A binder for the AP2 domain-containing protein faced a mixed chemical problem: the site offered a β-strand with backbone groups available for hydrogen bonding, beside a surface where aromatic and sulfur-containing side chains lay among charged ones. All structures and binding changes described here came from computation, with nothing measured at the bench.

Target sequence: MHKTAAGEKRKALQKTARDLSRDARALQKAAKHLPAARQEAQRLHGEADAALAEAEALKLQARVEDLTVWRMEKVKRTRKGTRTYSYWMACWREGDRTRNVHLGSTGKMDAEGARRKAREMKAEALGS

Starting minibinder, 64 residues: EPPLQMSFTVKSLDQARKAIESMGRQAKGVGNFEVTFTLINLSDEEIEEVKKMFEEELEELFSQ

A model of the two together, with the target as the first chain:
Amino acid sequence: MHKTAAGEKRKALQKTARDLSRDARALQKAAKHLPAARQEAQRLHGEADAALAEAEALKLQARVEDLTVWRMEKVKRTRKGTRTYSYWMACWREGDRTRNVHLGSTGKMDAEGARRKAREMKAEALGS
Amino acid sequence: EPPLQMSFTVKSLDQARKAIESMGRQAKGVGNFEVTFTLINLSDEEIEEVKKMFEEELEELFSQ
């Protein structure tokens, strides 16, 4: 399993929502004897809903970010000597298969650029 | 957090297989890693086989 920034943020928001809902339910129970607790319970439920909505909005981003970028260097002997060709590649899971795609030369993009292109390609693949 | 960086240099399919297995062991449980494979004087057919081996190993890692 590959960790992503969006995926970790989504997990944290889901945990926050669960904790807030637990606290809101406890306050709702107390509202029988402490009417002000009802307002606080409603506020915490609202915050839990907001956290869940934010977590859901990150779902696609987390899926798109769940990929591995890797580098392949091909070294070949030629009449003029040794030539090295260097490419960015990306792998991700599509259903029960792993996709491995060519991103381009390392002379045209750095690792961050390669990750950006890989995310774009994965998002297109998931949307089609 | 910076990725675990791994680099392997191979001159044959047998070396590539061993390198990919080593990659799998090092990457197990690691959330973020980057890998470089340097393929010396392998044929186009051998390079495609290396890509296939890499895909199979990553498929195992993704399933965990």
């Amino acid at each position: 399993m590959h960790k992503t920034a969006a995926g970790e943020k989504r997990k944290a928001l889901q945990k926050t929502a669960r904790d807030l809902s637990r606290d809101a339910r406890a306050l709702q129970k107390a509202a029988k004897h402490l009417p002000a607790a009802r307002q606080e319970a409603q506020r915490l439920h609202g915050e839990a809903d907001a956290a869940l909505a934010e977590a859901e909005a990150l779902k696609l981003q987390a899926r798109v970010e769940d990929l591995t970028v890797w580098r392949m260097e091909k070294v070949k002997r030629t009449r003029k000597g040794t030539r090295t060709y260097s490419y960015w590649m990306a792998c991700w899971r599509e259903g029960d298969r792993t996709r491995n795609v060519h991103l381009g030369s390392t002379g045209k993009m750095d690792a961050e650029g390669a990750r950006r292109k890989a995310r774009e390609m994965k998002a297109e693949a998931l949307g089609s | 957090e910076p990725p675990l960086q791994m680099s392997f240099t191979v001159k044959s399919l047998d070396q590539a297989r061993k390198a990919i297995e080593s990659m799998g062991r090092q990457a197990k449980g690691v959330g973020n890693f980057e890998v470089t494979f340097t393929l010396i004087n392998l044929s186009d057919e051998e390079i495609e086989e290396v890509k296939k081996m890499f895909e199979e190993e990553l498929e195992e890692l993704f399933s965990q």

In the starting model, the binder's second strand paired with the target's backbone at Arg71, Glu73 and Val75, while its second helix lay across target Trp70, Met72 and Cys91. Each variant was made from the best design up to that point, called the parent, and judged against it.

Incorporating Phe37Trp was predicted to reduce affinity. In the binder's second strand, Phe37 had rested against target Trp70 while its backbone hydrogen-bonded to target Arg71 and Glu73. With tryptophan there, the complex could not be modelled reliably. The larger indole may not have fitted without disturbing the paired strands, and the parent was kept.

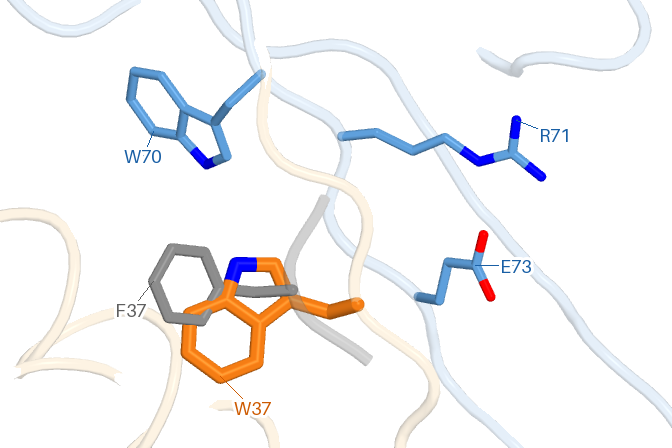
Phe37Trp beside target Trp70, Arg71 and Glu73, with the old side chain in gray, the new one in orange and the target's residues in blue. Here and below, any dashes link polar atoms that lie close in one sampled model; the text counts only contacts that most of the models share.

Set against the parent, Asn32Asp came out better in predicted binding. Asn32, early in the binder's second strand, had hydrogen-bonded to target Arg115, whereas the aspartate only grazed target His2. Elsewhere, binder Lys51 gained packing against target Met89. A negative charge plausibly suited the neighborhood of the arginine, but this model showed no salt bridge to it, so the contacts did not clearly explain the gain. Asn32Asp was carried forward.

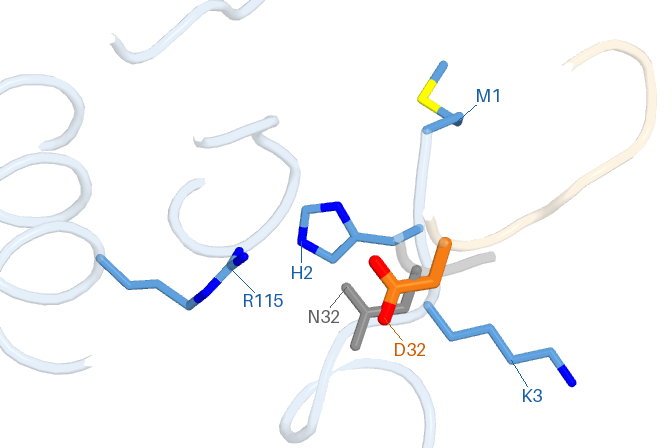
Asn32Asp with target Met1, His2, Lys3 and Arg115.

Introduced together, Phe37Lys and Thr38Tyr were a severe setback for predicted binding. These adjacent strand positions had different jobs in the binder: Phe37 covered target Trp70, and Thr38 both touched and hydrogen-bonded to target Glu73. The variant had no dependable bound arrangement and was dropped. Putting a charge where an aromatic ring had packed was a likely cost, though the bulky tyrosine could also have contributed.

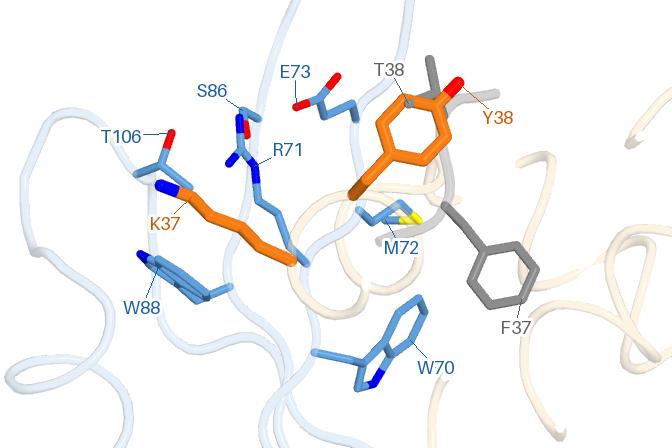
Phe37Lys and Thr38Tyr laid onto the parent's pose, near target Trp70, Arg71, Glu73 and Trp88.

Against the parent that now carried Asp32, the Phe37Trp variant lost heavily on computed affinity. Again no trustworthy complex emerged to replace the phenyl ring's contact with target Trp70, and phenylalanine stayed. Losses in both backgrounds suggested that this position depended on ring size and shape as well as aromatic character.

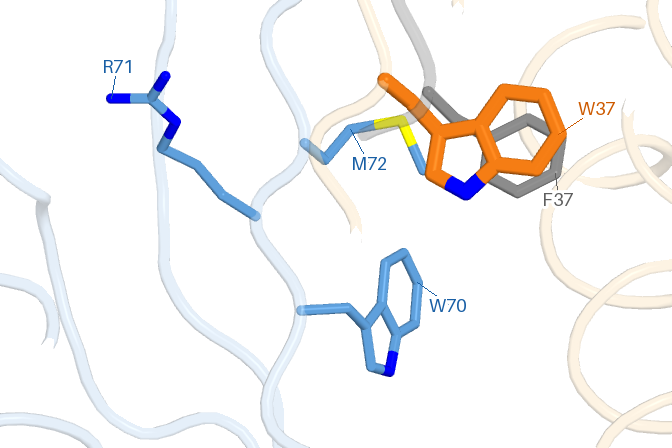
Phe37Trp with target Trp70, Arg71 and Met72.

Carrying Lys51Tyr, the binder formed a modelled interaction weaker than the parent's. Lys51, in the binder's second helix, had lain against target Met72 and Met89, close to the like charge of target Lys74. Tyrosine kept both methionine contacts and reached target Trp70, and binder Glu59 gained a salt bridge with target Arg93. These apparently favorable changes left the loss unexplained. Lysine was retained.

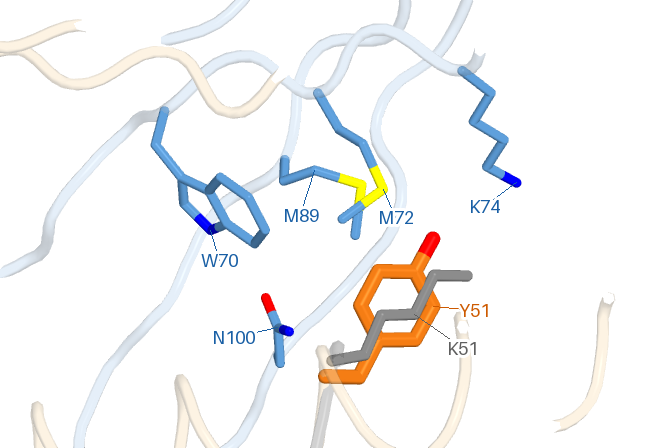
Lys51Tyr among target Trp70, Met72, Lys74 and Met89.

For this binder, Gly31Asn was predicted to be roughly binding-neutral. The binder's loop glycine had shared a backbone hydrogen bond with target Lys3, while asparagine merely brushed target Met1. Meanwhile, binder Val35 gained contact with target Trp70, and binder Glu59 hydrogen-bonded to the backbone of target Thr98. The gains may have offset the loss, and the parent stayed unchanged.

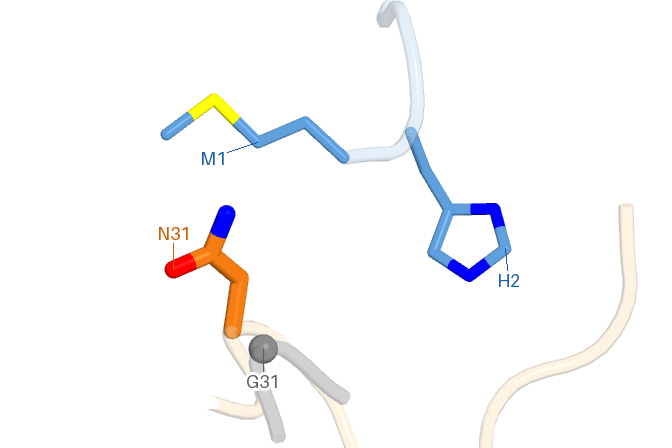
Gly31Asn near target Met1 and His2.

Incorporating Glu55Met lowered the expected affinity. Glu55, on the binder's second helix, had leaned on target Asn100, and methionine extended that contact to target Cys91 and Thr98. However, binder Leu42 lost its backbone hydrogen bond to target Lys76, and binder Lys51 came away from target Met89. The extra local packing may have come at the expense of fit elsewhere, and the replacement was set aside.

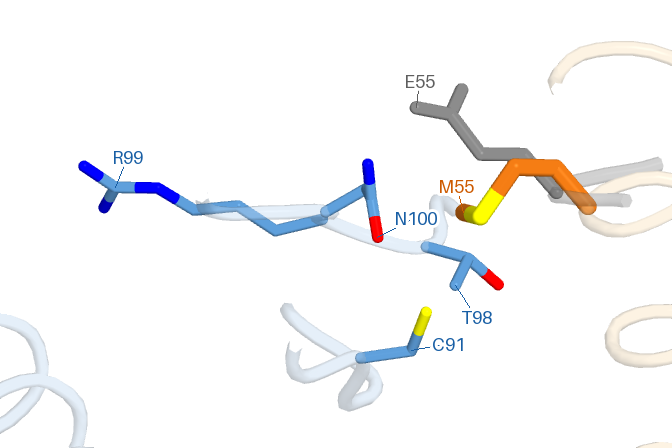
Glu55Met with target Cys91, Thr98 and Asn100.

With Asn41Asp and Phe62Trp together, predicted binding was far better than the parent's. In the loop after the binder's second strand, Asp41 preserved the asparagine's hydrogen bonds to the backbone of target Val75 and Arg77 and added a salt bridge to that arginine. On the binder's helix, Phe62 had contacted target Trp92 and Arg93 in the parent; tryptophan covered these along with target Cys91 and Thr98. Binder Glu55 also gained contact with target Thr98. Charge pairing and broader aromatic coverage were both plausible contributors, but neither was tested alone. This variant became the parent.

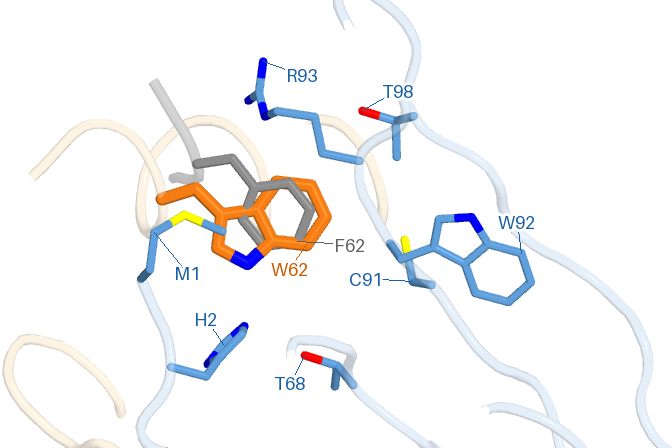
Phe62Trp beside target Cys91, Trp92, Arg93 and Thr98.

Introduced into this binder, Asp32Thr and Phe33Ile set modelled binding back. In the current parent, binder Asp32 formed a salt bridge with target Arg115, which threonine scarcely reached. At the next strand position, isoleucine met target Thr68 as phenylalanine had. The lost charge pair was the more visible explanation, although removing the ring might also have mattered. Neither replacement was kept.

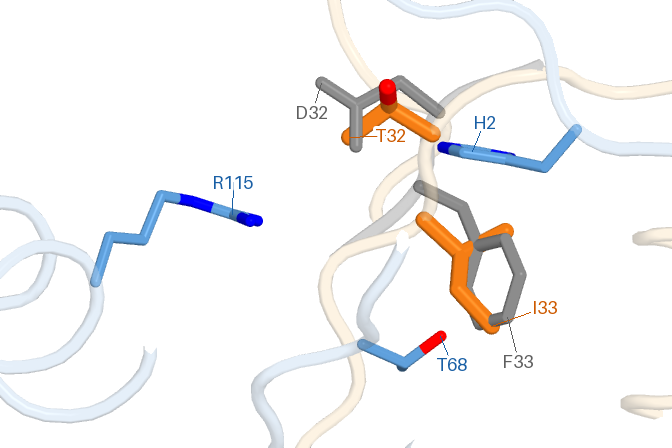
Asp32Thr and Phe33Ile with target His2, Thr68 and Arg115.

Against the parent, the variant combining Asp41Ile and Trp62His lost by a wide margin on predicted affinity. Isoleucine removed the carboxylate that had paired with target Arg77, while histidine offered a smaller, more polar ring to the patch around target Cys91 and Trp92. The binder could not be placed with confidence, so the damage could not be divided between the replacements. The parent stood.

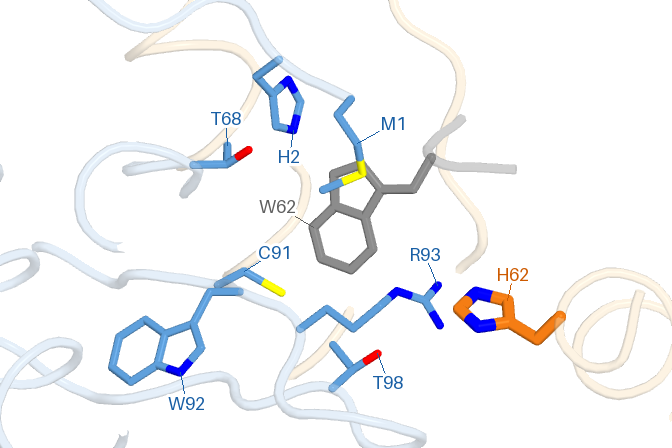
Trp62His laid onto the parent's pose, with target Cys91, Trp92, Arg93 and Thr98.

Carrying Asp41Glu and Leu42Lys, the binder had a computed interaction far weaker than the parent's. In the binder's loop, Asp41 had engaged target Val75 and Arg77, and Leu42 had lightly touched target Lys76. No reliable bound structure resulted, and the pair was rejected. Glutamate's extra methylene might have misplaced the charge, or the new lysine might have been repelled by this basic stretch of the target.

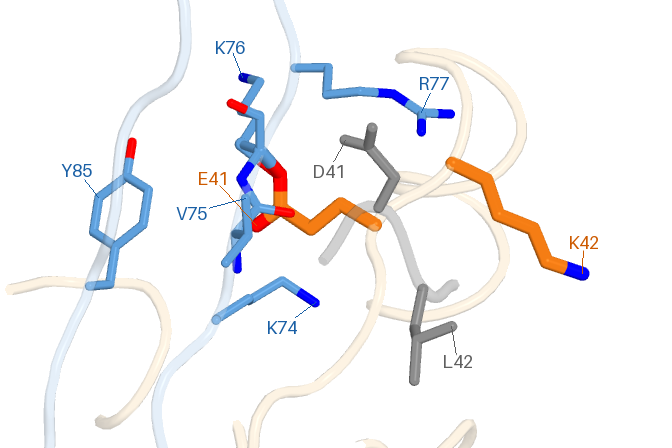
Asp41Glu and Leu42Lys near target Lys74, Val75, Lys76 and Arg77.

For this binder, Leu58Ile made little difference to predicted binding. Leu58, in the binder's second helix, had touched target Thr68 and Cys91, and its β-branched isomer kept only the cysteine contact. That much nonpolar packing appeared sufficient, but the replacement was not carried forward.

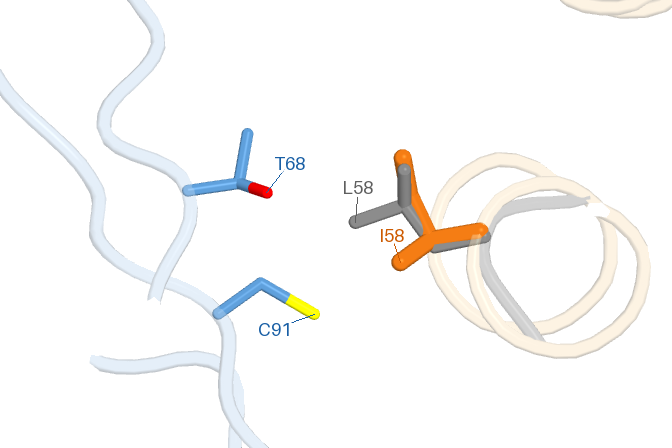
Leu58Ile with target Thr68 and Cys91.

Incorporating Lys51Tyr with Glu55Ser reduced the computed affinity. Tyrosine again added target Trp70 to the lysine's contacts with target Met72 and Met89. Serine preserved the glutamate's contact with target Thr98 and its hydrogen bond to target Asn100, but no longer packed against the latter. Binder Ile47 also lost contact with target Met72. The result agreed with the earlier loss for tyrosine alone, leaving serine's share uncertain, and both were discarded.

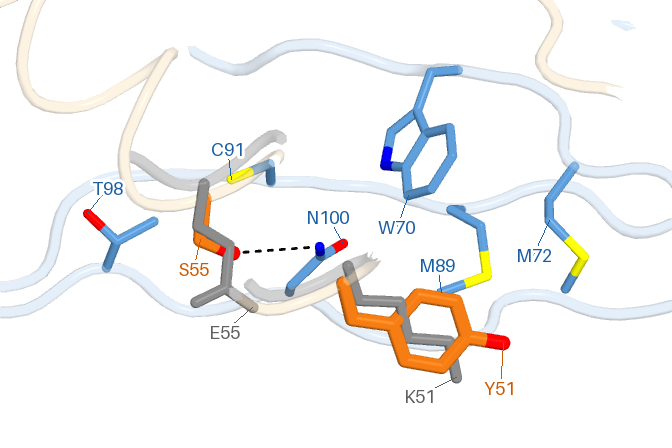
Lys51Tyr and Glu55Ser among target Trp70, Met72, Met89, Thr98 and Asn100.

Compared with the parent, Val35Pro with Leu58Met came out better in modelled binding. In the binder's strand, Pro35 kept the valine's backbone hydrogen bond with target Arg71 and added packing against target Trp70. Proline lacks an amide hydrogen and often disrupts strands, but its carbonyl can still accept a hydrogen bond, which may explain why it was tolerated. Binder Met58 touched target Thr68 and Cys91 as leucine had, perhaps with a more adaptable fit. Either could have supplied the gain, and both entered the parent.

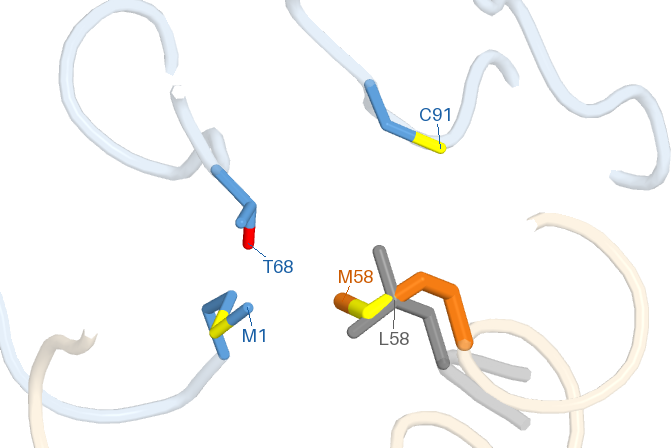
Leu58Met near target Met1, Thr68 and Cys91.

Introduced into this binder, Thr38Val was an essentially neutral change for predicted binding. Valine, similar in shape to threonine, still rested on target Glu73 but could not make the side-chain hydrogen bond. Binder Thr36 lost contact with that glutamate, as did binder Trp62 with target Met1. The hydroxyl therefore seemed to contribute little, perhaps because water could replace it. Threonine remained in the parent.

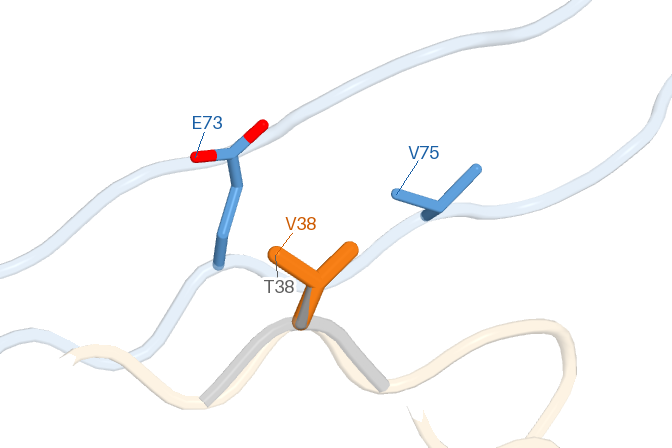
Thr38Val beside target Glu73 and Val75.

Against the parent, the Leu39Arg and Met58Val variant fell far behind on expected affinity. Binder Leu39 had nestled against target Met72 while its backbone paired with target Glu73 and Val75, and binder Met58 had reached target Thr68 and Cys91. The variant gave no credible docked structure and was not kept. A long, charged arginine probably suited the methionine surface poorly, though the short valine could also have weakened the helix or its packing.

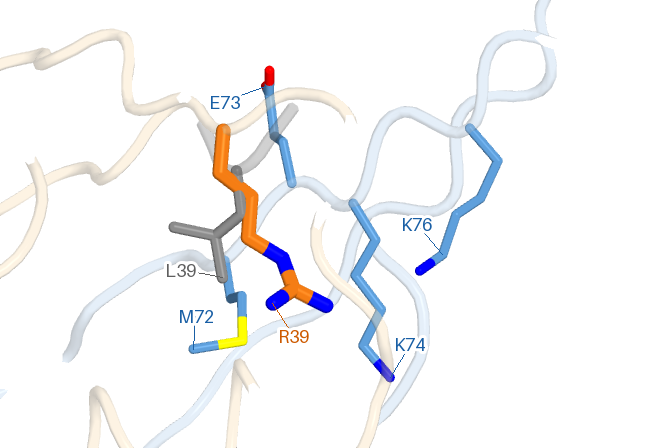
Leu39Arg laid onto the parent's pose, with target Met72, Glu73, Lys74 and Lys76.

Carrying Pro3Ala and Glu55Leu, the binder formed a predicted interaction that about matched the parent's. At binder loop position 3, both residues only skimmed target Arg115. Leucine gave up the glutamate's hydrogen bond to target Asn100, kept the packing there and on target Thr98, and added target Cys91. Binder Lys51 gained contact with target Trp70, while binder Phe33 and Trp62 parted from target Thr68 and Met1, respectively. These exchanges apparently balanced, and the parent was retained.

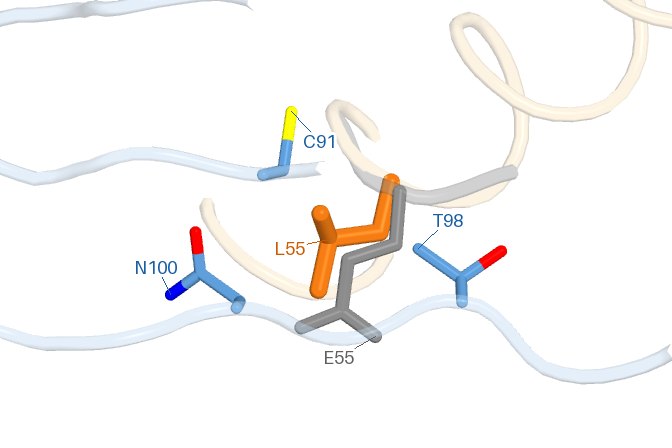
Glu55Leu with target Cys91, Thr98 and Asn100.

The best design overall carried Asn32Asp, Val35Pro, Asn41Asp, Leu58Met and Phe62Trp. Its interface was modelled with confidence, and its predicted binding was far better than that of the start.

Final sequence: EPPLQMSFTVKSLDQARKAIESMGRQAKGVGDFEPTFTLIDLSDEEIEEVKKMFEEEMEELWSQ

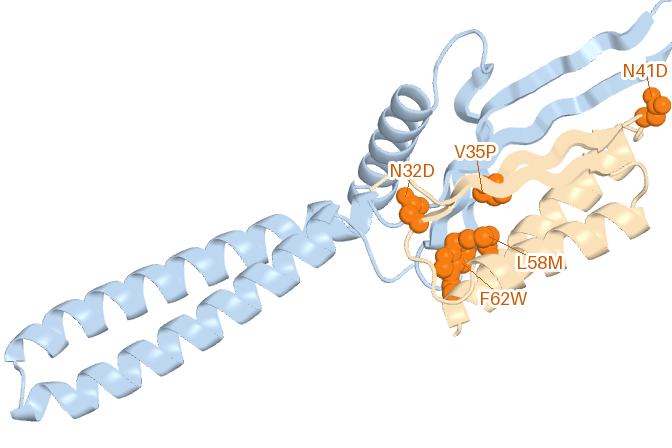
The whole final complex, with the target in pale blue, the binder in pale orange and the side chains that differ from the start as orange spheres.

Taken together, the predictions favored a binder whose residues 35 to 41 paired with the target's backbone from Arg71 to Val75 and turned nonpolar side chains toward target Trp70 and Met72. In the best design these were binder Pro35, Phe37 and Leu39, with the evidence most direct for phenylalanine. They also favored an aspartate near each end of that strand, with binder Asp32 facing target Arg115 and binder Asp41 facing target Arg77. Along the binder's helix, the preferred set was lysine at 51, a medium-sized nonpolar residue at 58 against target Cys91, and tryptophan at 62 over target Cys91, Trp92, Arg93 and Thr98. Support for binder Pro35, Leu39, Asp41, Met58 and Trp62 came only from paired replacements.

The predictions tolerated asparagine at binder position 31 and valine at 38, and were mixed on nonpolar residues at 55. They disfavored tryptophan at 37 and tyrosine at 51, as well as the combinations that put a positive charge at 37, 39 or 42, removed either aspartate, or placed histidine at 62. Touching more of the target did not by itself improve predicted binding.